# Designing a minibinder against DnaJ

The target is the chaperone protein DnaJ (HSP40) from Gammaproteobacteria.

Target sequence: MFVQVSVRQHAIFERDGANLHCDVPISFTTAALGGEIDVPTLDGRVRLKVTPECQTGKLFRLRNKGVKPVRGGAVGDLICRVTVETPVKLTDRQKELLRELEETMSDGDSHSPKQKSWFDGVKNFFDDIKK

Starting binder sequence: SYYDRYEGFDQYERDLKRRIIREMRRRGLPVPSDRELDRMMDEFYDHYAPPEGPDPQYERDLDAGADAFIKMFYGQ

Predicted complex (target, then binder):
């Protein structure tokens, strides 16, 4: 009853049965290098380990951090979906560092496989319509 | 569906158990019985959030999970 109202008022959690879902933004440096982030749960904070080269859309399961179902049964899980955030309001120094980083990435196909795949697909599309 | 979303987590957890055994053997640590290992993994998951797999990070995620498990129970 009142527990249901409280869960619906939480801005960061969405309910799916006994499970909760949240979107967790992380810095692009944490995504690239790995690290640990704190994730809120109804029972407090839980530390989540992020391994290097984490991509947007990656899911993590925090067992037993959901809610108890109305008809009984096991407490559900919290499913965290990671989003890699592009930084905003960059300083001049930060812009310089990013340009330097870009210069070191001479093999763009190795570092950006999704981009390469997309460009290959675009090329194939245009090659096909020229036939 | 809800069950489709959880299949990748179940795959990771099965593969992690095998990876833990492999890494313990490589480090010369005594491998617990299967029943004891299952109990330890249940406790481990209270402190470790498994990622969904498989994805390009999958092998790295398994190695990280095994290292975290061994550190938690054996201090290594």
């Amino acid at each position: 009853m009142f527990v249901q109202v409280s869960v619906r008022q939480h801005a960061i959690f969405e309910r799916d049965g006994a499970n909760l879902h949240c979107d967790v933004p992380i810095s692009f440096t944490t995504a690239a290098l790995g690290g640990e982030i704190d994730v809120p749960t109804l029972d407090g904070r839980v530390r989540l380990k992020v391994t290097p080269e984490c991509q947007t859309g990656k899911l993590f399961r925090l067992r037993n951090k959901g809610v108890k179902p109305v008809r009984g049964g096991a407490v559900g899980d919290l499913i965290c979906r990671v989003t890699v955030e592009t930084p905003v309001k960059l300083t001049d120094r930060q812009k310089e560092l990013l340009r330097e980083l870009e210069e070191t990435m001479s093999d763009g196909d190795s570092h950006s496989p999704k981009q390469k795949s997309w460009f290959d697909g675009v090329k194939n599309f245009f090659d096909d319509i020229k036939k | 569906s809800y069950y489709d979303r959880y299949e990748g987590f179940d795959q990771y957890e099965r593969d992690l158990k095998r990876r833990i055994i492999r890494e313990m053997r490589r480090r010369g640590l005594p491998v617990p019985s299967d029943r004891e290992l299952d109990r330890m993994m249940d406790e481990f998951y209270d402190h470790y959030a498994p990622p969904e797999g498989p994805d390009p990070q999958y092998e790295r995620d398994l190695d990280a999970g095994a290292d975290a498990f061994i550190k938690m129970f054996y201090g290594q």

All structures here are computed, and every binding outcome is a prediction drawn from them rather than a measurement.

## The binder's N-terminal loop, first helix and central loop

The first step tries Arg5Asp, Asp10Gln and Ala49Leu, and predicted binding drops. In the starting binder, Arg5 forms a salt bridge with target Asp16, Asp10 forms one with target Arg61, and Ala49 rests against target Leu62. The variant cannot be placed reliably on the target, so its contacts are unknown. Lost charge pairing or crowding by the leucine could be responsible. The starting binder remains the parent sequence, the best design so far and the basis for the next change.

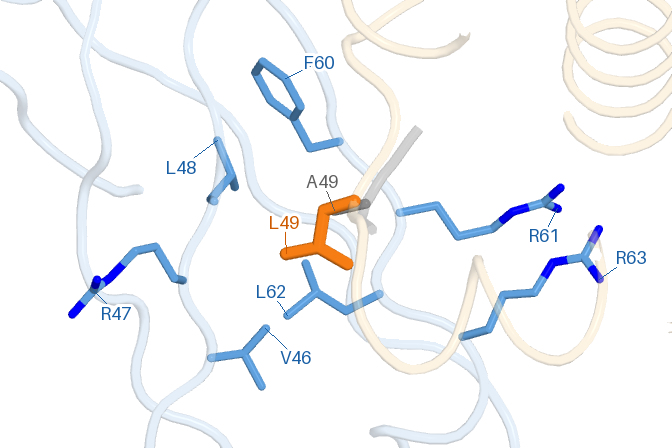
Ala49Leu overlaid on the parent pose near target Leu48, Phe60 and Leu62, with the old side chain gray, the new one orange and target residues blue. Each close-up shows one of several predicted models, with close polar atoms joined by dashes; the text counts only contacts that most of the models share.

The Tyr6Gln and Asp61Trp variant is predicted to engage the target less strongly than the parent sequence does. Binder Tyr6 hydrogen-bonds to target Asn19 and leans on target Ile79, while binder Asp61, in the third helix, hydrogen-bonds to target Thr51 and pairs with target Lys58. No dependable structure emerges, but a bulky, uncharged tryptophan seems ill suited to those polar partners.

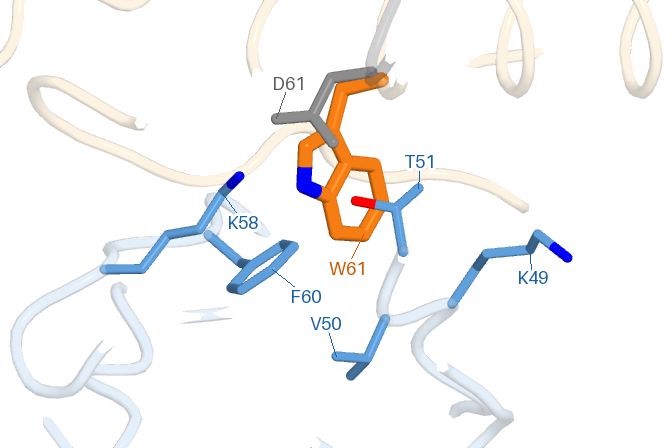
Asp61Trp overlaid on the parent pose, with target Thr51, Lys58 and Phe60.

With Arg5Asn and Glu13Trp, modelled binding trails that of the parent sequence. Each change removes a charge used in salt bridging: binder Arg5 pairs with target Asp16, and binder Glu13 with target Arg61 and Arg63. The variant's placement is uncertain, and either loss could contribute.

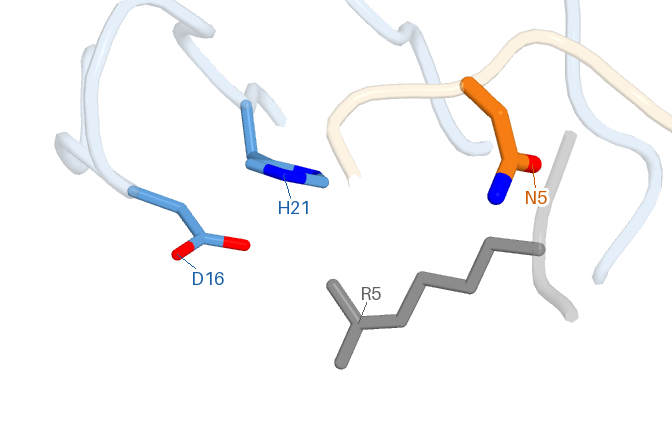
Arg5Asn overlaid on the parent pose, with target Asp16 and His21.

The next step tries Phe9Met and Glu52Arg, and computed binding falls. Binder Phe9 lies across the target strand formed by Leu59, Phe60 and Arg61. Binder Glu52, in the central loop between the second and third helices, touches target Leu59 and joins it through a backbone hydrogen bond. The new contacts are unresolved, though an arginine here may be repelled by target Lys58 and Arg61, and methionine lacks the flat face of phenylalanine.

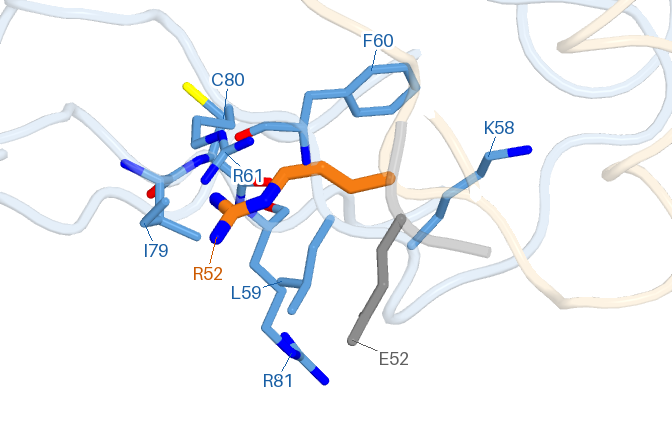
Glu52Arg overlaid on the parent pose, with target Lys58, Leu59, Arg61 and Arg81.

The Tyr2Ile and Pro51Leu variant is expected to bind less strongly than the parent sequence. Binder Tyr2 contacts target Asn19, and binder Pro51 sits against target Lys58 and Phe60. Proline restricts the backbone, so replacing it may loosen the central loop, but there is no trustworthy structure to confirm this.

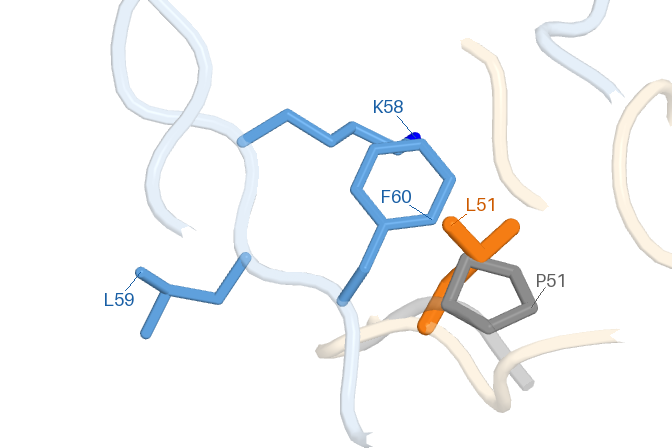
Pro51Leu beside target Lys58, Leu59 and Phe60.

Predicted binding by the Asp10Ser and Asp46Tyr variant falls short of the parent's. Serine cannot supply the salt bridge from binder Asp10 to target Arg61. Binder Asp46, in the second helix, only grazes target Asn64. The variant has no well-defined position on the target, but removing negative charge near a basic surface is a plausible cost.

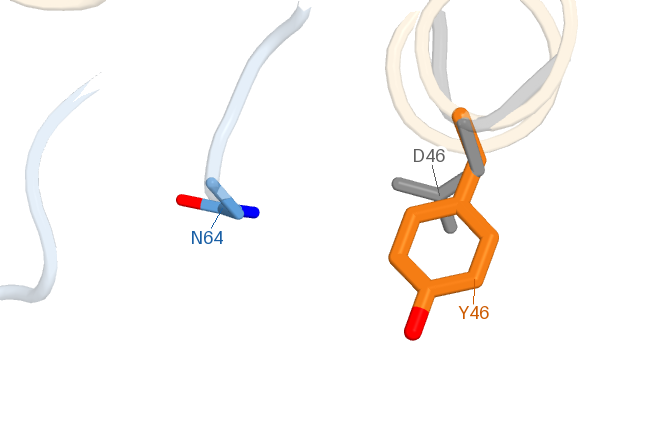
Asp46Tyr overlaid on the parent pose, with target Asn64.

Tyr6Phe, Glu52Lys and Asp55Leu come next, and binding drops in the model. Phenylalanine lacks the hydroxyl of binder Tyr6, which hydrogen-bonds to target Asn19, and leucine cannot reproduce the salt bridge from binder Asp55 to target Lys58. The new lysine also brings positive charge toward that basic strand. With no reliable complex, these possible costs cannot be separated.

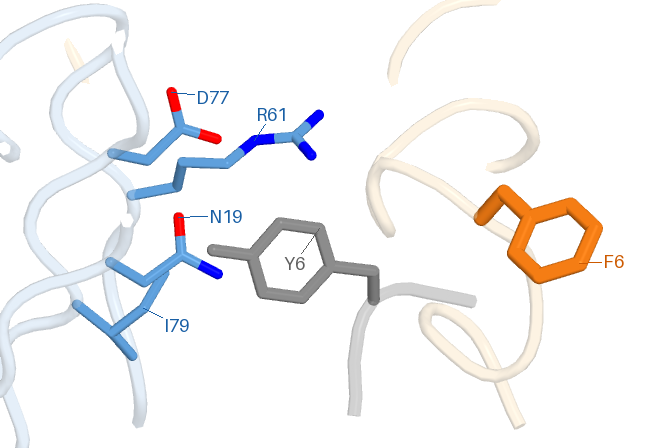
Tyr6Phe overlaid on the parent pose, with target Asn19, Arg61, Asp77 and Ile79.

The Glu13Asp and Glu52Asp variant is computed to engage the target more weakly than the parent sequence. Both changes keep the charge and shorten the side chain by one carbon. Although the resulting contacts are unknown, this suggests that reach matters, either from binder position 13 to target Arg61 and Arg63 or from binder position 52 to target Leu59.

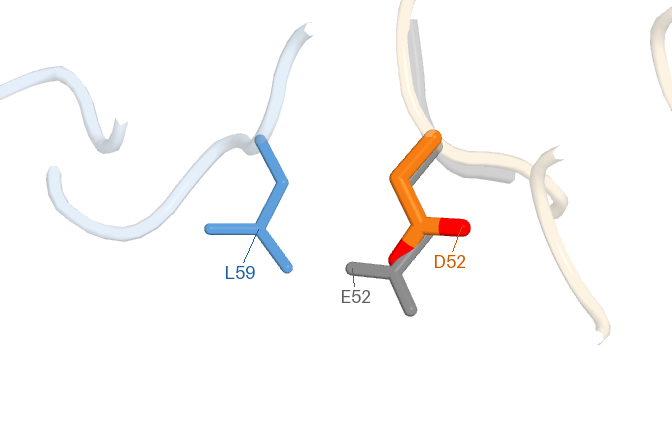
Glu52Asp beside target Leu59.

With Asp10Asn and Asp42Lys, predicted binding lags behind that of the parent sequence. Asparagine keeps the shape of binder Asp10 but not the charge that pairs with target Arg61. Binder Asp42 lies just within reach of target Arg63, which might repel a lysine. This electrostatic reading is an inference, since the variant's binding mode is unsettled.

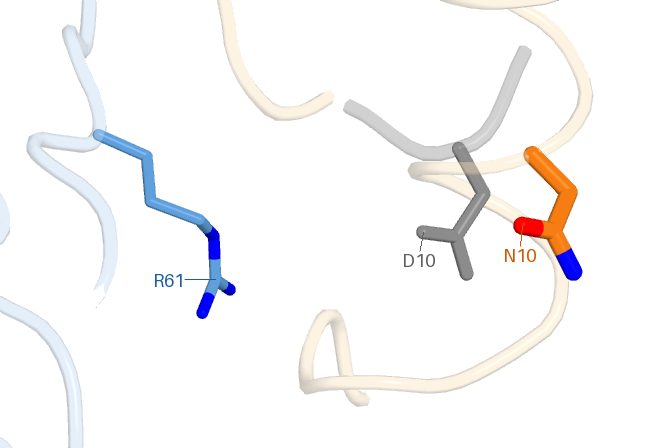
Asp10Asn beside target Arg61.

This step tries Phe9Asp and Glu52Leu, and modelled binding declines. Aspartate removes the ring that binder Phe9 lays over target Leu59, Phe60 and Arg61. Leucine could in principle suit target Leu59, but the variant gives no credible complex, and the effect of one change may mask that of the other.

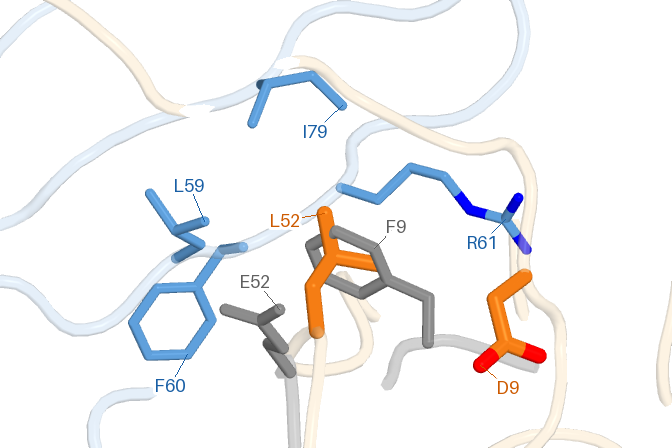
Glu52Leu and Phe9Asp with target Leu59, Phe60, Arg61 and Ile79.

The Tyr2Lys, Ala49Thr and Ala64Leu variant is predicted to hold the target less strongly than the parent sequence does. Lysine replaces the ring that meets target Asn19. The other changes enlarge binder Ala49, which sits against target Leu62, and binder Ala64, which brushes target Thr51. There may be little spare room at these sites, though the prediction is too uncertain to show a clash.

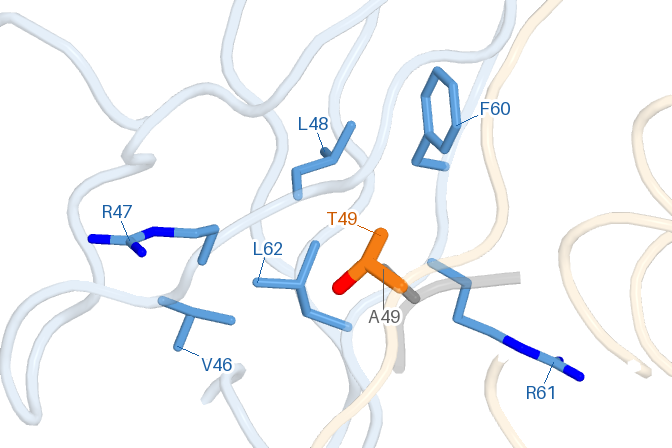
Ala49Thr overlaid on the parent pose, with target Leu48, Phe60 and Leu62.

Computed binding by the Arg5Glu, Glu13Asp and Glu52Lys variant trails the parent's. The changes put an acid opposite target Asp16, shorten the partner of target Arg61 and Arg63, and place a positive charge beside target Leu59. Each could be unfavorable, but the new contacts cannot be read with confidence. The parent sequence is still the starting binder.

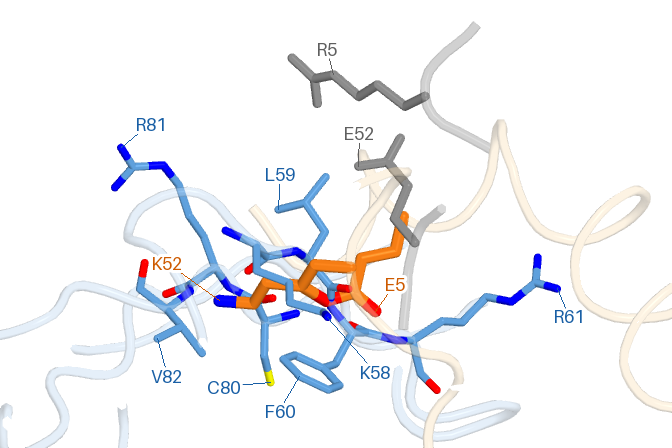
Arg5Glu and Glu52Lys overlaid on the parent pose, with target Lys58, Leu59, Arg61 and Arg81.

## The central loop along the target strand

The next step tries Pro50Gln, Glu52Ile and Pro54Arg, and predicted binding rises sharply. The backbone hydrogen bonds persist, from binder position 50 to target Arg61 and from binder position 52 to target Leu59. Binder Gln50 now also lies against target Arg61. Where the glutamate touched only target Leu59, binder Ile52 covers target Leu59, Phe60 and Arg61. Binder position 54 has no lasting contact before or after.

A branched hydrophobic side chain plausibly suits this strand, which offers a leucine, an aromatic ring and the aliphatic stem of an arginine. The earlier leucine at binder position 52 came with Phe9Asp, which may have hidden a similar benefit. Still, no variant isolates Ile52, so the credit belongs to the group.

Elsewhere, binder Tyr2 gains contact with target Ile79, binder Tyr3 hydrogen-bonds to target Asp77, and binder Tyr6 shifts from target Ile79 to Leu59. Binder Phe9 leaves target Leu59, and binder Arg5 loses its salt bridge to target Asp16. All three changes enter the parent sequence.

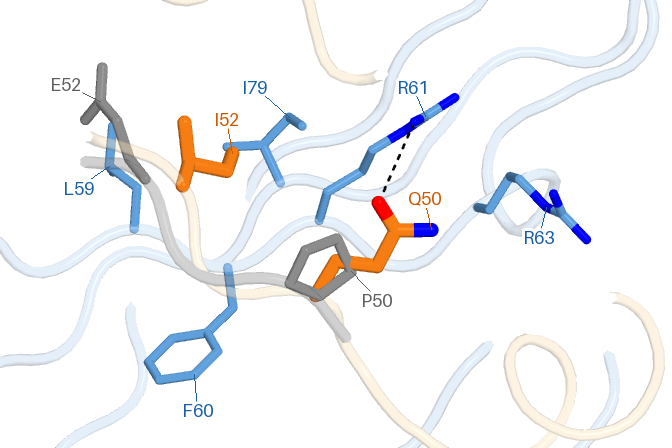
Glu52Ile and Pro50Gln with target Leu59, Phe60, Arg61 and Arg63.

## The second and third helices and the loop between them

The His47Asp and Gln57Asn variant is predicted to engage the target more strongly than the parent sequence does. Binder Gln57 hydrogen-bonds to the backbone of target Pro52 and Glu53. The shorter Asn57 keeps the bond to target Pro52 and trades the other for one to target Thr51, which may be a better fit to this target loop.

Binder Asp47 only skims target Val46 and Arg47, and the backbone hydrogen bonds from binder positions 47 and 49 to target Arg47 disappear. Binder Tyr48 moves from target Arg47 to Lys49. Farther away, binder Arg5 meets target Leu59 and binder Tyr6 regains target Ile79, while binder Tyr3 loses its bond to target Asp77. A design can thus improve in prediction while giving up hydrogen bonds. Both changes are carried forward, their separate effects unknown.

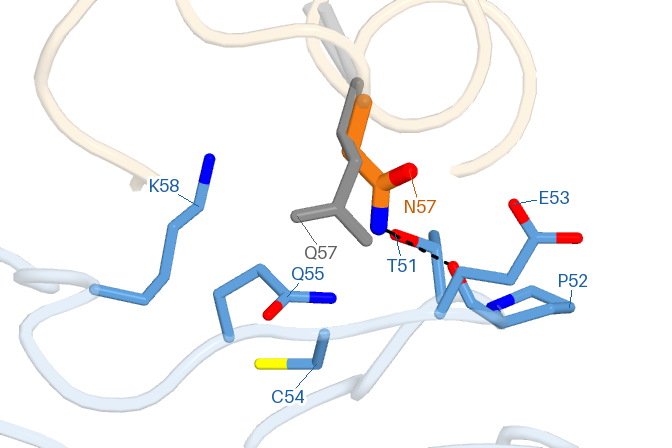
Gln57Asn with target Thr51, Pro52, Glu53 and Lys58.

With Gln11Asp and Tyr45Leu, modelled binding surpasses that of the parent sequence. Binder Leu45 rests on target Arg63 as the tyrosine did, and binder position 11 has no persistent contact in either form, so the local contacts do not explain the gain. The benefit may be indirect, since binder Tyr3 now settles against target Arg61 and Asp77 and recovers its hydrogen bond to the latter. Meanwhile, binder Arg5, Tyr6 and Pro51 lose touch with target Leu59, Ile79 and Phe60, respectively. Both changes join the parent sequence.

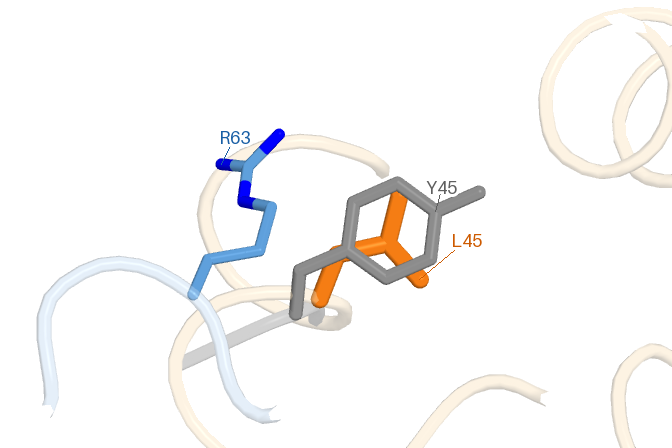
Tyr45Leu beside target Arg63.

The next step tries Leu45Val and Ile52Thr, and predicted binding drops steeply. The shorter binder Val45 no longer keeps contact with target Arg63. Binder Thr52 retains the backbone bond and packing with target Leu59 but loses target Phe60 and Arg61. Binder Tyr2 also leaves target Ile79, and binder Tyr3 loses its contact with target Arg61 and its bond to target Asp77.

Binder Ala49 regains its backbone bond to target Arg47 and binder Pro51 returns to target Phe60, but these do not compensate. The likely lesson is that nonpolar reach matters at one or both changed positions. Neither change is kept.

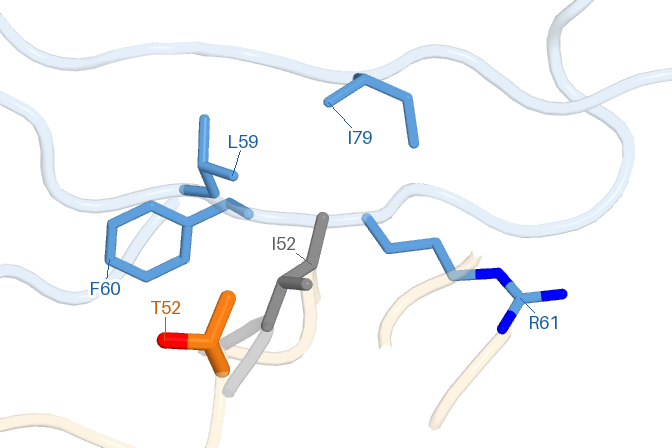
Ile52Thr with target Leu59, Phe60, Arg61 and Ile79.

## The interface as a whole

The best design carries Gln11Asp, Tyr45Leu, His47Asp, Pro50Gln, Glu52Ile, Pro54Arg and Gln57Asn. It is predicted to bind far better than the starting binder, and its interface is modelled with confidence.

Final binder sequence: SYYDRYEGFDDYERDLKRRIIREMRRRGLPVPSDRELDRMMDEFLDDYAQPIGRDPNYERDLDAGADAFIKMFYGQ

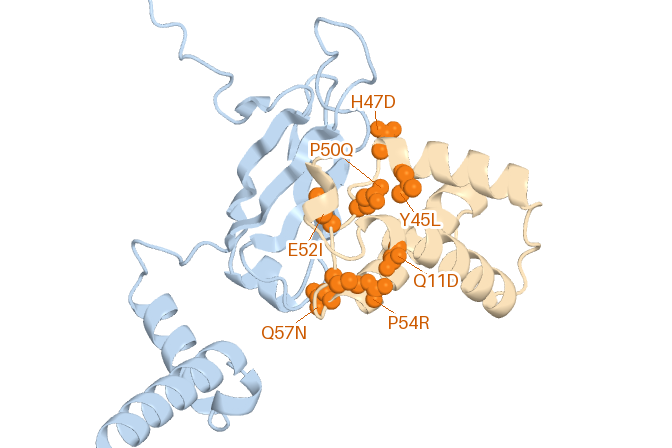
The whole final complex, with the target pale blue, the binder pale orange and the side chains that differ from the start as orange spheres.

The predictions favor a binder whose central loop pairs, backbone to backbone, with target Leu59 and Arg61 and covers that strand with side chains. Binder Gln50 and the hydrophobic Ile52 fill this role, while the small Ala49 tucks against target Leu48, Phe60 and Leu62. Aromatic binder residues extend the patch: Tyr2 on target His21 and Ile79, Tyr3 on target Arg61, Asp77 and Ile79, Tyr6 on target Leu59, and Phe9 on target Arg61.

Around this core, the predictions favor acids facing the target's basic residues. In the final complex, binder Glu13 pairs with target Arg61 and Arg63, binder Asp42 and Asp46 with target Arg63, binder Asp47 with target Lys65, and binder Asp55 and Asp61 with target Lys58. Binder Leu45 is long enough to rest on target Arg63. The target loop from Thr51 to Glu53 takes polar partners, with hydrogen bonds from binder Asn57, Arg60 and Asp61 and a salt bridge from binder Arg60 to target Glu53.

What to avoid is less certain, because every change is tested alongside others. The predictions disfavor variants that remove or reverse the binder's acids near the target's basic side chains, shorten Glu13 or Leu45, strip the N-terminal aromatic rings, or enlarge Ala49. Binder position 52 is the exception among the acids: there the predictions favor isoleucine, with Phe9 kept in place, over a charged or small polar side chain.